# Side-chain requirements of a nanobody against a YopX family protein

A site that mixes nonpolar side chains with carboxylates poses a chemical problem: a binder must cover the former without stripping water from the latter and leaving them unpaired. The target here, a YopX family protein from Paenibacillus, presents such a surface to a nanobody. All structures and binding changes below come from a model's assessment of each variant's interface, not from measurement.

Target sequence: MSREYKFRAWDGTEMYTPILADGKIYRCGRDFEDGNDAPHDNLMQYTGLKDKMGTGIYEGDILKVPDLYETPENTSMTYHNEIIRFSNCAFRLGNQLLCDYAEYVADECEVIGSKYTHPHLLKEGEGCSI

Starting nanobody: QVQLVESGGGLAKPGGSLRLSCVATGTIKAVLGEGWYRQAPGKDRELVAEINFSGSANYADSVKGRFTISRDDAKNAVYLQMSDLKSEDTAVYYCNIISYSKKGSKREKYDYWGQGTRVTVSS

The two are predicted to dock like this:
Amino acid sequence: MSREYKFRAWDGTEMYTPILADGKIYRCGRDFEDGNDAPHDNLMQYTGLKDKMGTGIYEGDILKVPDLYETPENTSMTYHNEIIRFSNCAFRLGNQLLCDYAEYVADECEVIGSKYTHPHLLKEGEGCSI
Amino acid sequence: QVQLVESGGGLAKPGGSLRLSCVATGTIKAVLGEGWYRQAPGKDRELVAEINFSGSANYADSVKGRFTISRDDAKNAVYLQMSDLKSEDTAVYYCNIISYSKKGSKREKYDYWGQGTRVTVSS
């Protein structure tokens, strides 16, 4: 009641809001009633944080993050991509603890996709950690 | 007040190796990156190596392939492994840590600097 439990799931082709019951994942109400769980679907947990646009940040999201250093040639803001992961009992922005960057992601970062829906955002840039 | 303390400098012969260390005396939150800079007598401070919070490293052309920057988050430390040293590497080396801080209405990157450790490469 004081905490918001939100999840997102990937079935290999589409993102959906799962039904979670008795330690199982169901894709819809009919599957739940029929006992047709989805044990291999990828579950993603809400981090409790929002990006600079107010978008909720989930596991597997790809964030557009400002570059650290500027050069004389780079007078405009440039960006790189980082993925949200869960490992070692914590959410992470890339390899760093997400909780240490809560204000930075809220002020400066934007969700631009996920590792499932936008895998191409990780092929040529940083954060290739799938 | 957080201070950066460099160590590991000294005298080396050409072709030799040194390992520089930099340890912060307190906690720095939201580190965006760490770096090593150097300043030779009569010259401007120049970037040697940098590593961002994701672990990606960038190097000056003059040290690429010879120097390696690394980070140990558990020890709150950053390192520069220097190999195949040359007389041109003689300088004072400075550790830099950049963090994110929001004070009032303006966001800012904050630079933390050490006092430097001297490296001399001569025969």
């Amino acid at each position: 009641m004081s905490r918001e439990y939100k999840f997102r799931a990937w079935d290999g082709t589409e993102m959906y809001t799962p039904i979670l019951a008795d330690g199982k994942i169901y894709r819809c109400g009919r599957d739940f009633e029929d006992g047709n769980d989805a044990p291999h679907d990828n579950l993603m947990q809400y981090t409790g944080l929002k990006d600079k646009m107010g978008t909720g940040i989930y596991e597997g999201d790809i964030l557009k993050v400002p570059d650290l250093y500027e050069t004389p040639e780079n007078t405009s803001m440039t960006y790189h991509n980082e993925i949200i992961r869960f490992s070692n009992c914590a959410f992470r922005l890339g390899n760093q603890l997400l909780c240490d960057y809560a204000e930075y992601v809220a002020d400066e970062c934007e969700v631009i996709g996920s590792k499932y829906t936008h895998p191409h955002l990780l092929k040529e840039g940083e954060g290739c950690s799938i | 007040q957080v201070q950066l303390v460099e160590s590991g400098g000294g005298l080396a012969k050409p072709g030799g190796s040194l390992r520089l260390s930099c340890v912060a005396t307190g906690t720095i939150k939201a580190v965006l990156g760490e770096g090593w800079y150097r300043q030779a007598p009569g010259k401007d401070r120049e970037l040697v190596a940098e590593i961002n919070f994701s672990g990606s490293a960038n190097y000056a052309d003059s040290v690429k392939g010879r120097f390696t920057i690394s980070r140990d988050d558990a020890k709150n430390a950053v390192y520069l492994q220097m190999s195949d040293l040359k007389s041109e590497d003689t300088a004072v080396y400075y550790c830099n840590i950049i963090s994110y801080s929001k004070k009032g209405s303006k966001r800012e990157k904050y630079d933390y600097w050490g006092q430097g450790t001297r490296v001399t490469v001569s025969s």

Numbering is sequential along each chain and follows no antibody scheme. The nanobody uses all three binding loops, CDR1 to CDR3. Each mutant is made from, and compared with, the best design so far, called the incumbent.

## 1. S54T/G55D

In CDR2, S54 hydrogen-bonds to target E82, while G55 has no steady partner. The binder bearing S54T/G55D is predicted to perform much like the incumbent, which stays. T54 keeps that bond and adds one to target H80, and D55 grazes target N95. The pose shifts, with binder F53 trading target E82 for Y104, so gains and losses may cancel.

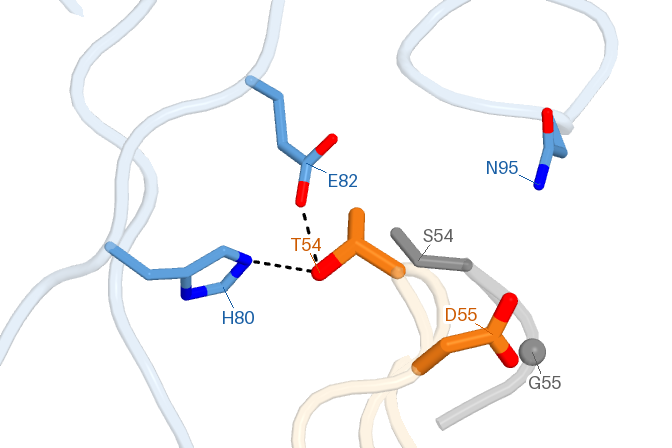
S54T/G55D beside target H80, E82 and N95, with old side chains gray, new ones orange and target residues blue. Each close-up shows one of several predicted models, with close polar atoms joined by dashes; the text follows the consensus of the predictions, so the two can differ.

## 2. L32R/Y100F

L32 in CDR1 rests against target L68 and Y104. Y100 in CDR3 lies along target Y104, D107 and E108, hydrogen-bonding to D107. L32R/Y100F appears severely detrimental to predicted binding. No reliable pose emerges. A charge in a nonpolar patch and the loss of the tyrosine hydroxyl are both plausible causes.

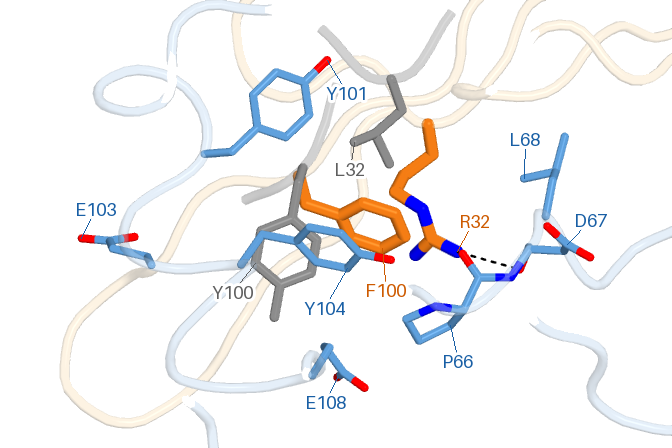
L32R/Y100F, with target residues including L68, Y101, Y104 and E108.

## 3. S56R/G104D

Neither S56 in CDR2 nor G104 in CDR3 touches the target consistently. If the binder is given S56R/G104D, it is expected to bind better, and this mutant becomes the incumbent. R56 forms a salt bridge with target D67, while binder D104 remains unpaired. Arginine's reach to a loop carboxylate is the likelier explanation, although neither mutation is tested alone.

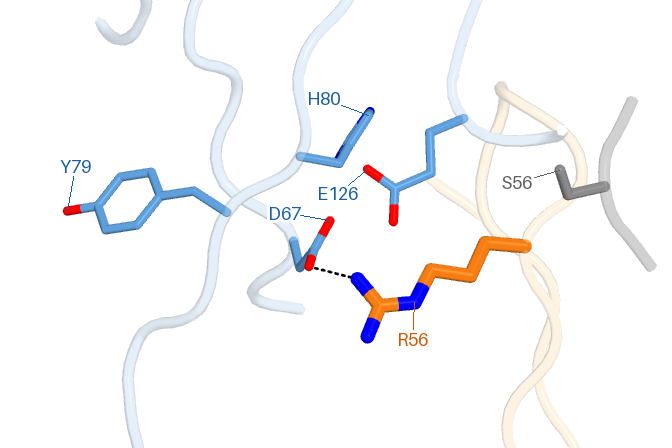
S56R, with target D67, Y79, H80 and E126.

## 4. S54F/R56L

Both mutations replace polar CDR2 contacts, S54 with target E82 and R56 with target D67. S54F/R56L is likely a major setback for modelled binding. F54 lies against target V65, H80, E82 and L93, but L56 only brushes H80, and a salt bridge from binder K102 to target D107 also disappears. Added nonpolar contact apparently cannot repay the lost pairing with acids.

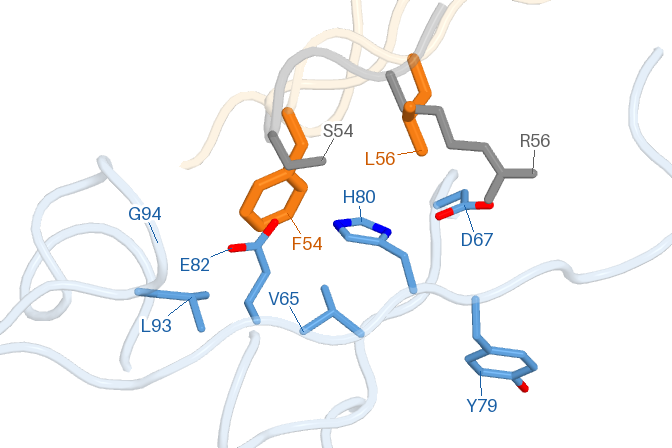
S54F/R56L, with target residues including V65, D67, H80, E82 and L93.

## 5. G33V/N96D

G33 in CDR1 lightly touches target Y69, and N96 in CDR3 makes no lasting contact. Predicted binding deteriorates after G33V/N96D. V33 presses on target L68 and Y69, while binder I98 loses Y69 and D96 finds no target partner. Valine may crowd this loop, or the unpaired charge may be costly, despite new contacts from binder F53 and S54.

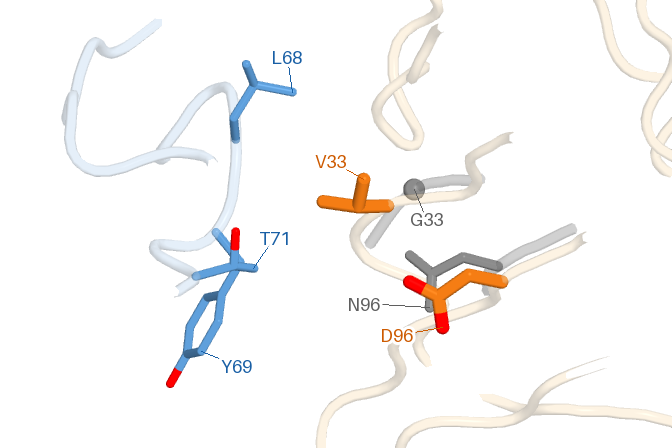
G33V/N96D, with target L68, Y69 and T71.

## 6. N52D/G55D

In CDR2, N52 has a backbone hydrogen bond with target Y69, and G55 is unengaged. The binder bearing N52D/G55D is predicted to outperform the incumbent, and both mutations are carried forward. The aspartates make only glancing contacts, D52 with target Y69 and H80, and D55 with N95.

The benefit may be indirect. Binder S54 and R56 now both hydrogen-bond to target H80, and F53 reaches target Y104, though it gives up E82 and its backbone bond with Q96. Binder I98 also leaves target Y69. G55D brings no gain alongside S54T, which hints at N52D or the combination without isolating either.

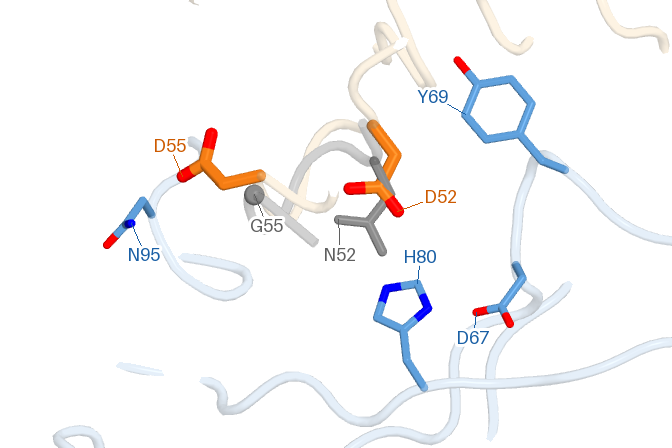
N52D/G55D, with target D67, Y69, H80 and N95.

## 7. Y100K/R107D

Binder Y100 covers target E103, Y104, D107 and E108 and hydrogen-bonds to D107, while binder R107 has no regular partner. Y100K/R107D appears detrimental to computed binding. K100 retains target Y104 and forms salt bridges with D107 and E108, but the binder's new D107 sits near target E108. That repulsion, or the loss of broad aromatic contact, may outweigh the ion pairs.

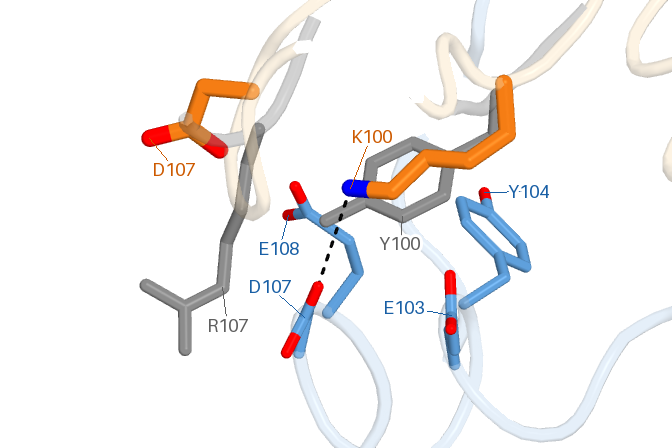
Y100K/R107D, with target E103, Y104, D107 and E108.

## 8. G33K/R107K

Binder G33 skims target L68 and Y69, and binder R107 is again unengaged. If the binder is given G33K/R107K, it is expected to bind less well. K33 lies against target L68 and hydrogen-bonds to its backbone, and K107 meets target D107, but binder I98 loses L68. As with valine, a side chain at position 33 seems to compete with I98 for this loop.

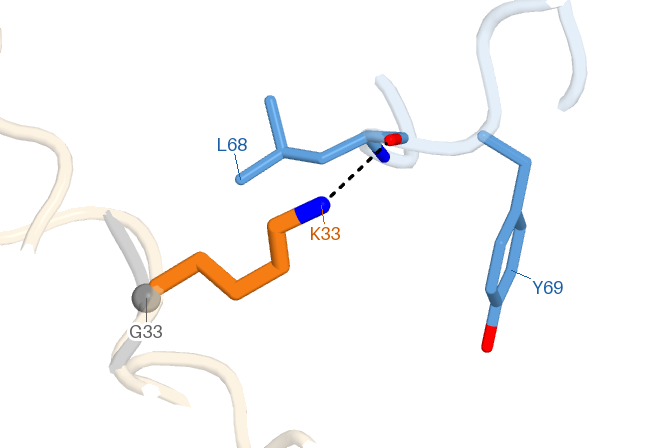
G33K, with target L68 and Y69.

## 9. I51P/F53Y

In CDR2, I51 just reaches target Y69, whereas F53 nestles among target V65, L93, Q96, Y101 and Y104. I51P/F53Y is likely a severe setback for predicted binding. The mutant cannot be placed with confidence. Proline may distort the backbone leading into the loop, and the added hydroxyl may suit the ring's largely nonpolar surroundings poorly.

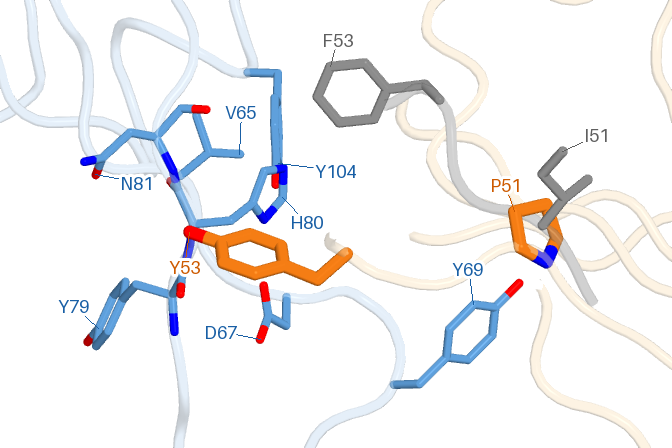
I51P/F53Y laid onto the earlier design's pose, with target residues including V65, Y69, H80 and Y104.

## 10. L32Q/Y100W

Binder L32 contacts target L68 and Y104, and binder Y100 spans the acidic helical surface, bonding to target D107. Modelled binding deteriorates sharply after L32Q/Y100W. Both replacements keep their neighbours: Q32 adds a hydrogen bond to target Y104, and W100 bonds to target E108 instead of D107. The contacts do not explain so large a loss, though burying a polar amide could contribute.

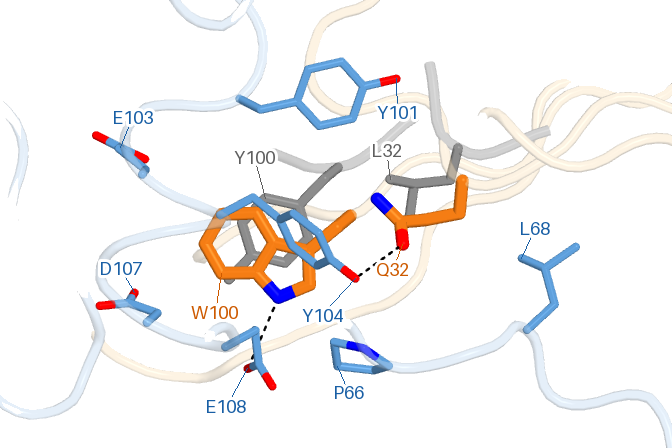
L32Q/Y100W, with target residues including L68, Y104, D107 and E108.

## 11. F53Y/R56Y

Binder F53 occupies the patch around target V65 and L93, while R56 engages target D67 and H80. The binder bearing F53Y/R56Y is predicted to underperform the incumbent by a wide margin. Y53 hydrogen-bonds to target H80 but leaves V65 and Y104, Y56 makes no stable contact, and binder S54 loses its bond to H80. Both the lost salt bridge and the altered ring packing may matter.

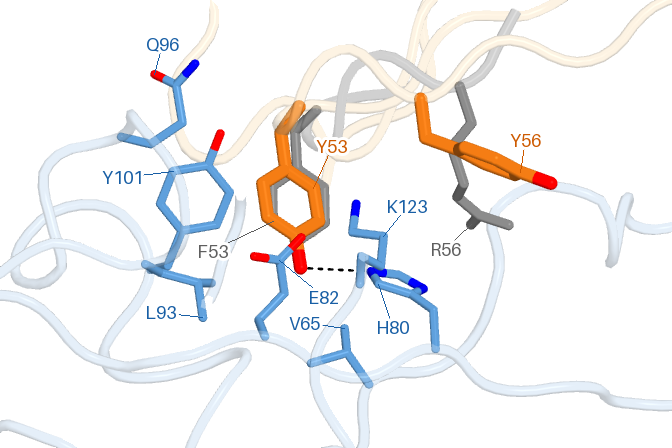
F53Y/R56Y, with target residues including V65, H80, E82, L93 and Y101.

## 12. A30G/E50D

A30 in CDR1 touches target Y101, and E50 in CDR2 rests on target Y69. A30G/E50D appears detrimental to predicted binding. G30 only grazes target D100 and Y101, D50 loses steady contact, and binder L32 comes away from target L68. Each mutation removes a carbon, which probably loosens packing against the tyrosines.

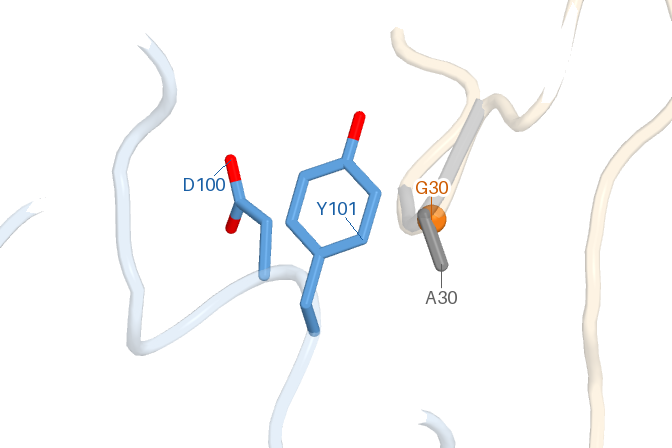
A30G, with target D100 and Y101.

## 13. K29N/Y100V

K29 in CDR1 lies against target D100, and binder Y100 against target E103, Y104, D107 and E108. If the binder is given K29N/Y100V, it is expected to bind far worse. Neither replacement holds a target contact, suggesting that both are too short to reach the helical surface.

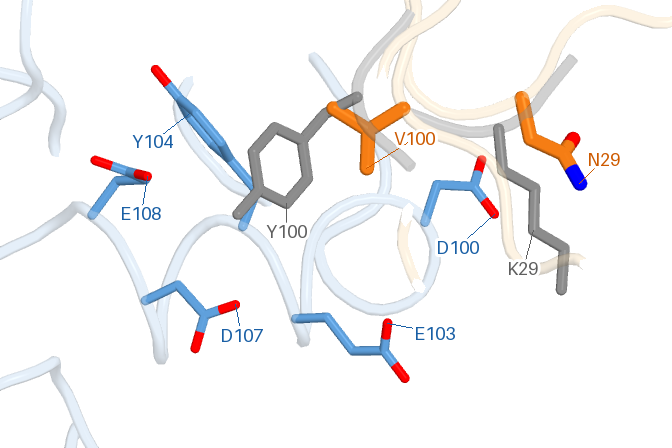
K29N/Y100V, with target D100, E103, Y104, D107 and E108.

## 14. L32F/E50D

Binder L32 sits against target L68 and Y104, and binder E50 against target Y69. L32F/E50D is likely a large setback for computed binding. Without a dependable pose the cause is uncertain, but phenylalanine may be too bulky, and E50D has already featured in a losing pair.

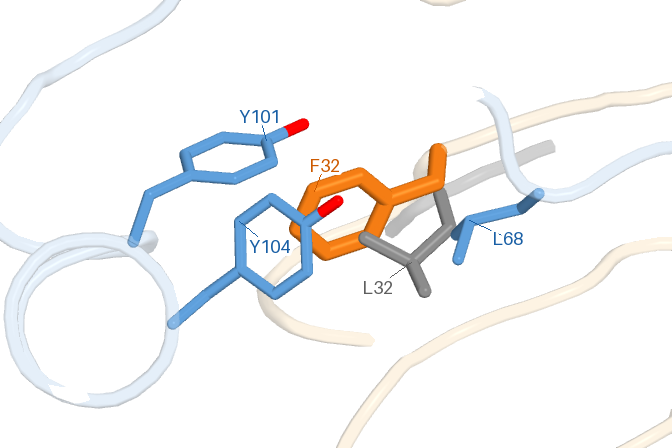
L32F, with target L68, Y101 and Y104.

## 15. L32D/I51P

This mutant alters the same leucine together with binder I51, a marginal neighbour of target Y69. Predicted binding deteriorates greatly after L32D/I51P. No convincing arrangement is found, as with the earlier proline mutant. Backbone distortion may be responsible, as may the cost of burying a carboxylate beside target L68.

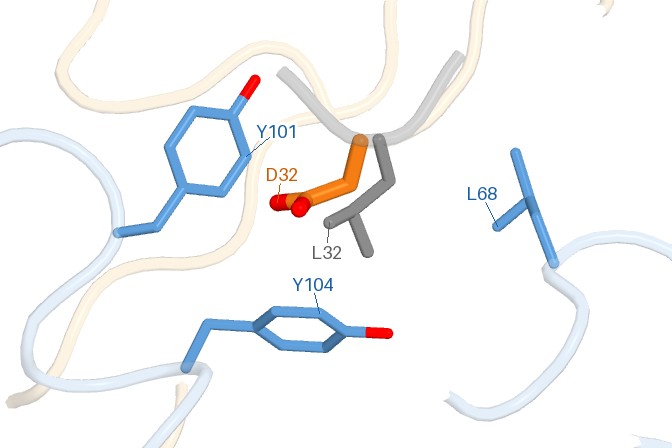
L32D laid onto the earlier design's pose, with target L68, Y101 and Y104.

## 16. F53D/D55N

Binder F53 bridges target V65 and L93 in the strands to the helical Y101 and Y104, while D55 brushes target N95. The binder bearing F53D/D55N is predicted to fall far short of the incumbent. Its placement is unresolved. Exchanging an aromatic ring for a charge seems a likelier cause than the conservative change at position 55.

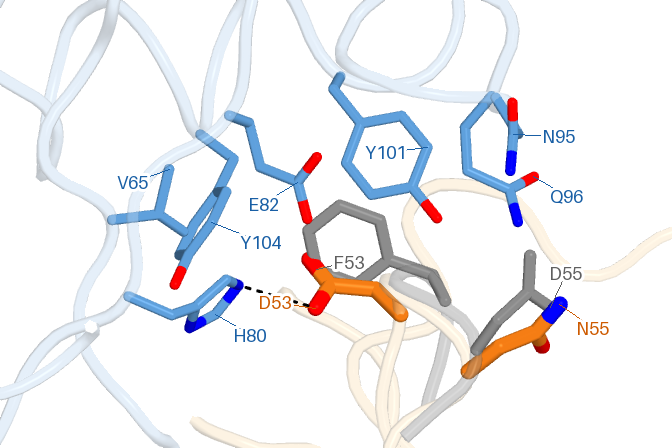
F53D/D55N, with target residues including V65, E82, N95, Y101 and Y104.

## 17. L32I/E50P

Binder L32 meets target L68 and Y104, and binder E50 meets target Y69. L32I/E50P appears detrimental to modelled binding. Yet I32 keeps both partners and adds target Y101, while P50 retains Y69, joined by binder L47 and I98. The contacts do not account for the decline, which might reflect backbone strain from proline or the different branching of isoleucine.

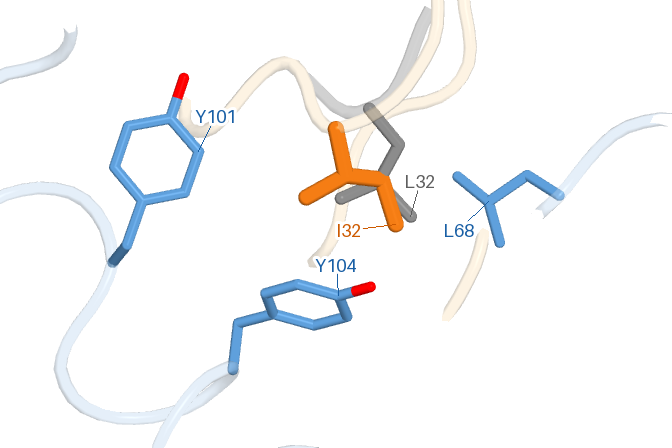
L32I, with target L68, Y101 and Y104.

## The final design and what the target favors

The best design is mutant 6, which carries N52D/G55D/S56R/G104D relative to the start. It is predicted to bind far better than the starting nanobody, with moderate confidence in the modelled interface.

Final sequence: QVQLVESGGGLAKPGGSLRLSCVATGTIKAVLGEGWYRQAPGKDRELVAEIDFSDRANYADSVKGRFTISRDDAKNAVYLQMSDLKSEDTAVYYCNIISYSKKDSKREKYDYWGQGTRVTVSS

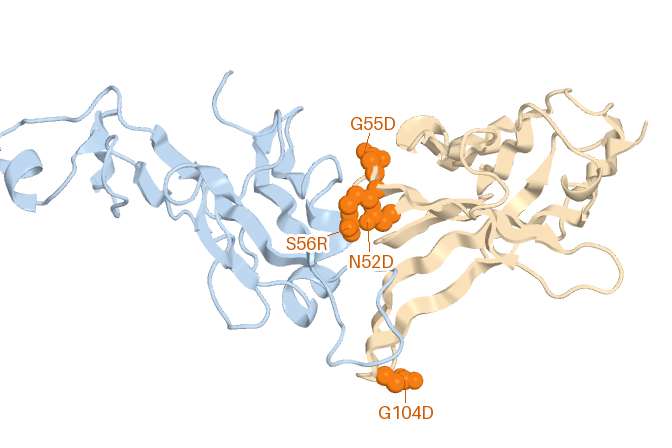
The final complex, with the target pale blue, the binder pale orange and side chains that differ from the start as orange spheres.

Because mutations come in pairs, preferences at single positions remain inferences. The predictions favor keeping three binder side chains at the heart of the interface: a leucine at 32 against target L68 and Y104, a phenylalanine at 53 among target V65, L93, Y101 and Y104, and a tyrosine at 100 that both covers the helical surface and bonds to target D107. Binder K29, A30, E50 and I98 supply supporting contacts, and glycine at 33 seems to leave room for I98.

Around this core, the predictions favor polar partners: a long, positive side chain at 56 for target D67 and H80, and a small hydroxyl-bearing one at 54 for target H80 and E82. The aspartate pair at 52 and 55 may help to position them. The changes to avoid are charge, polarity or extra bulk at 32 and 53, proline at 50 or 51, shortened contact residues, an acid near target E108, and nonpolar replacements for the residues that pair with the target's carboxylates.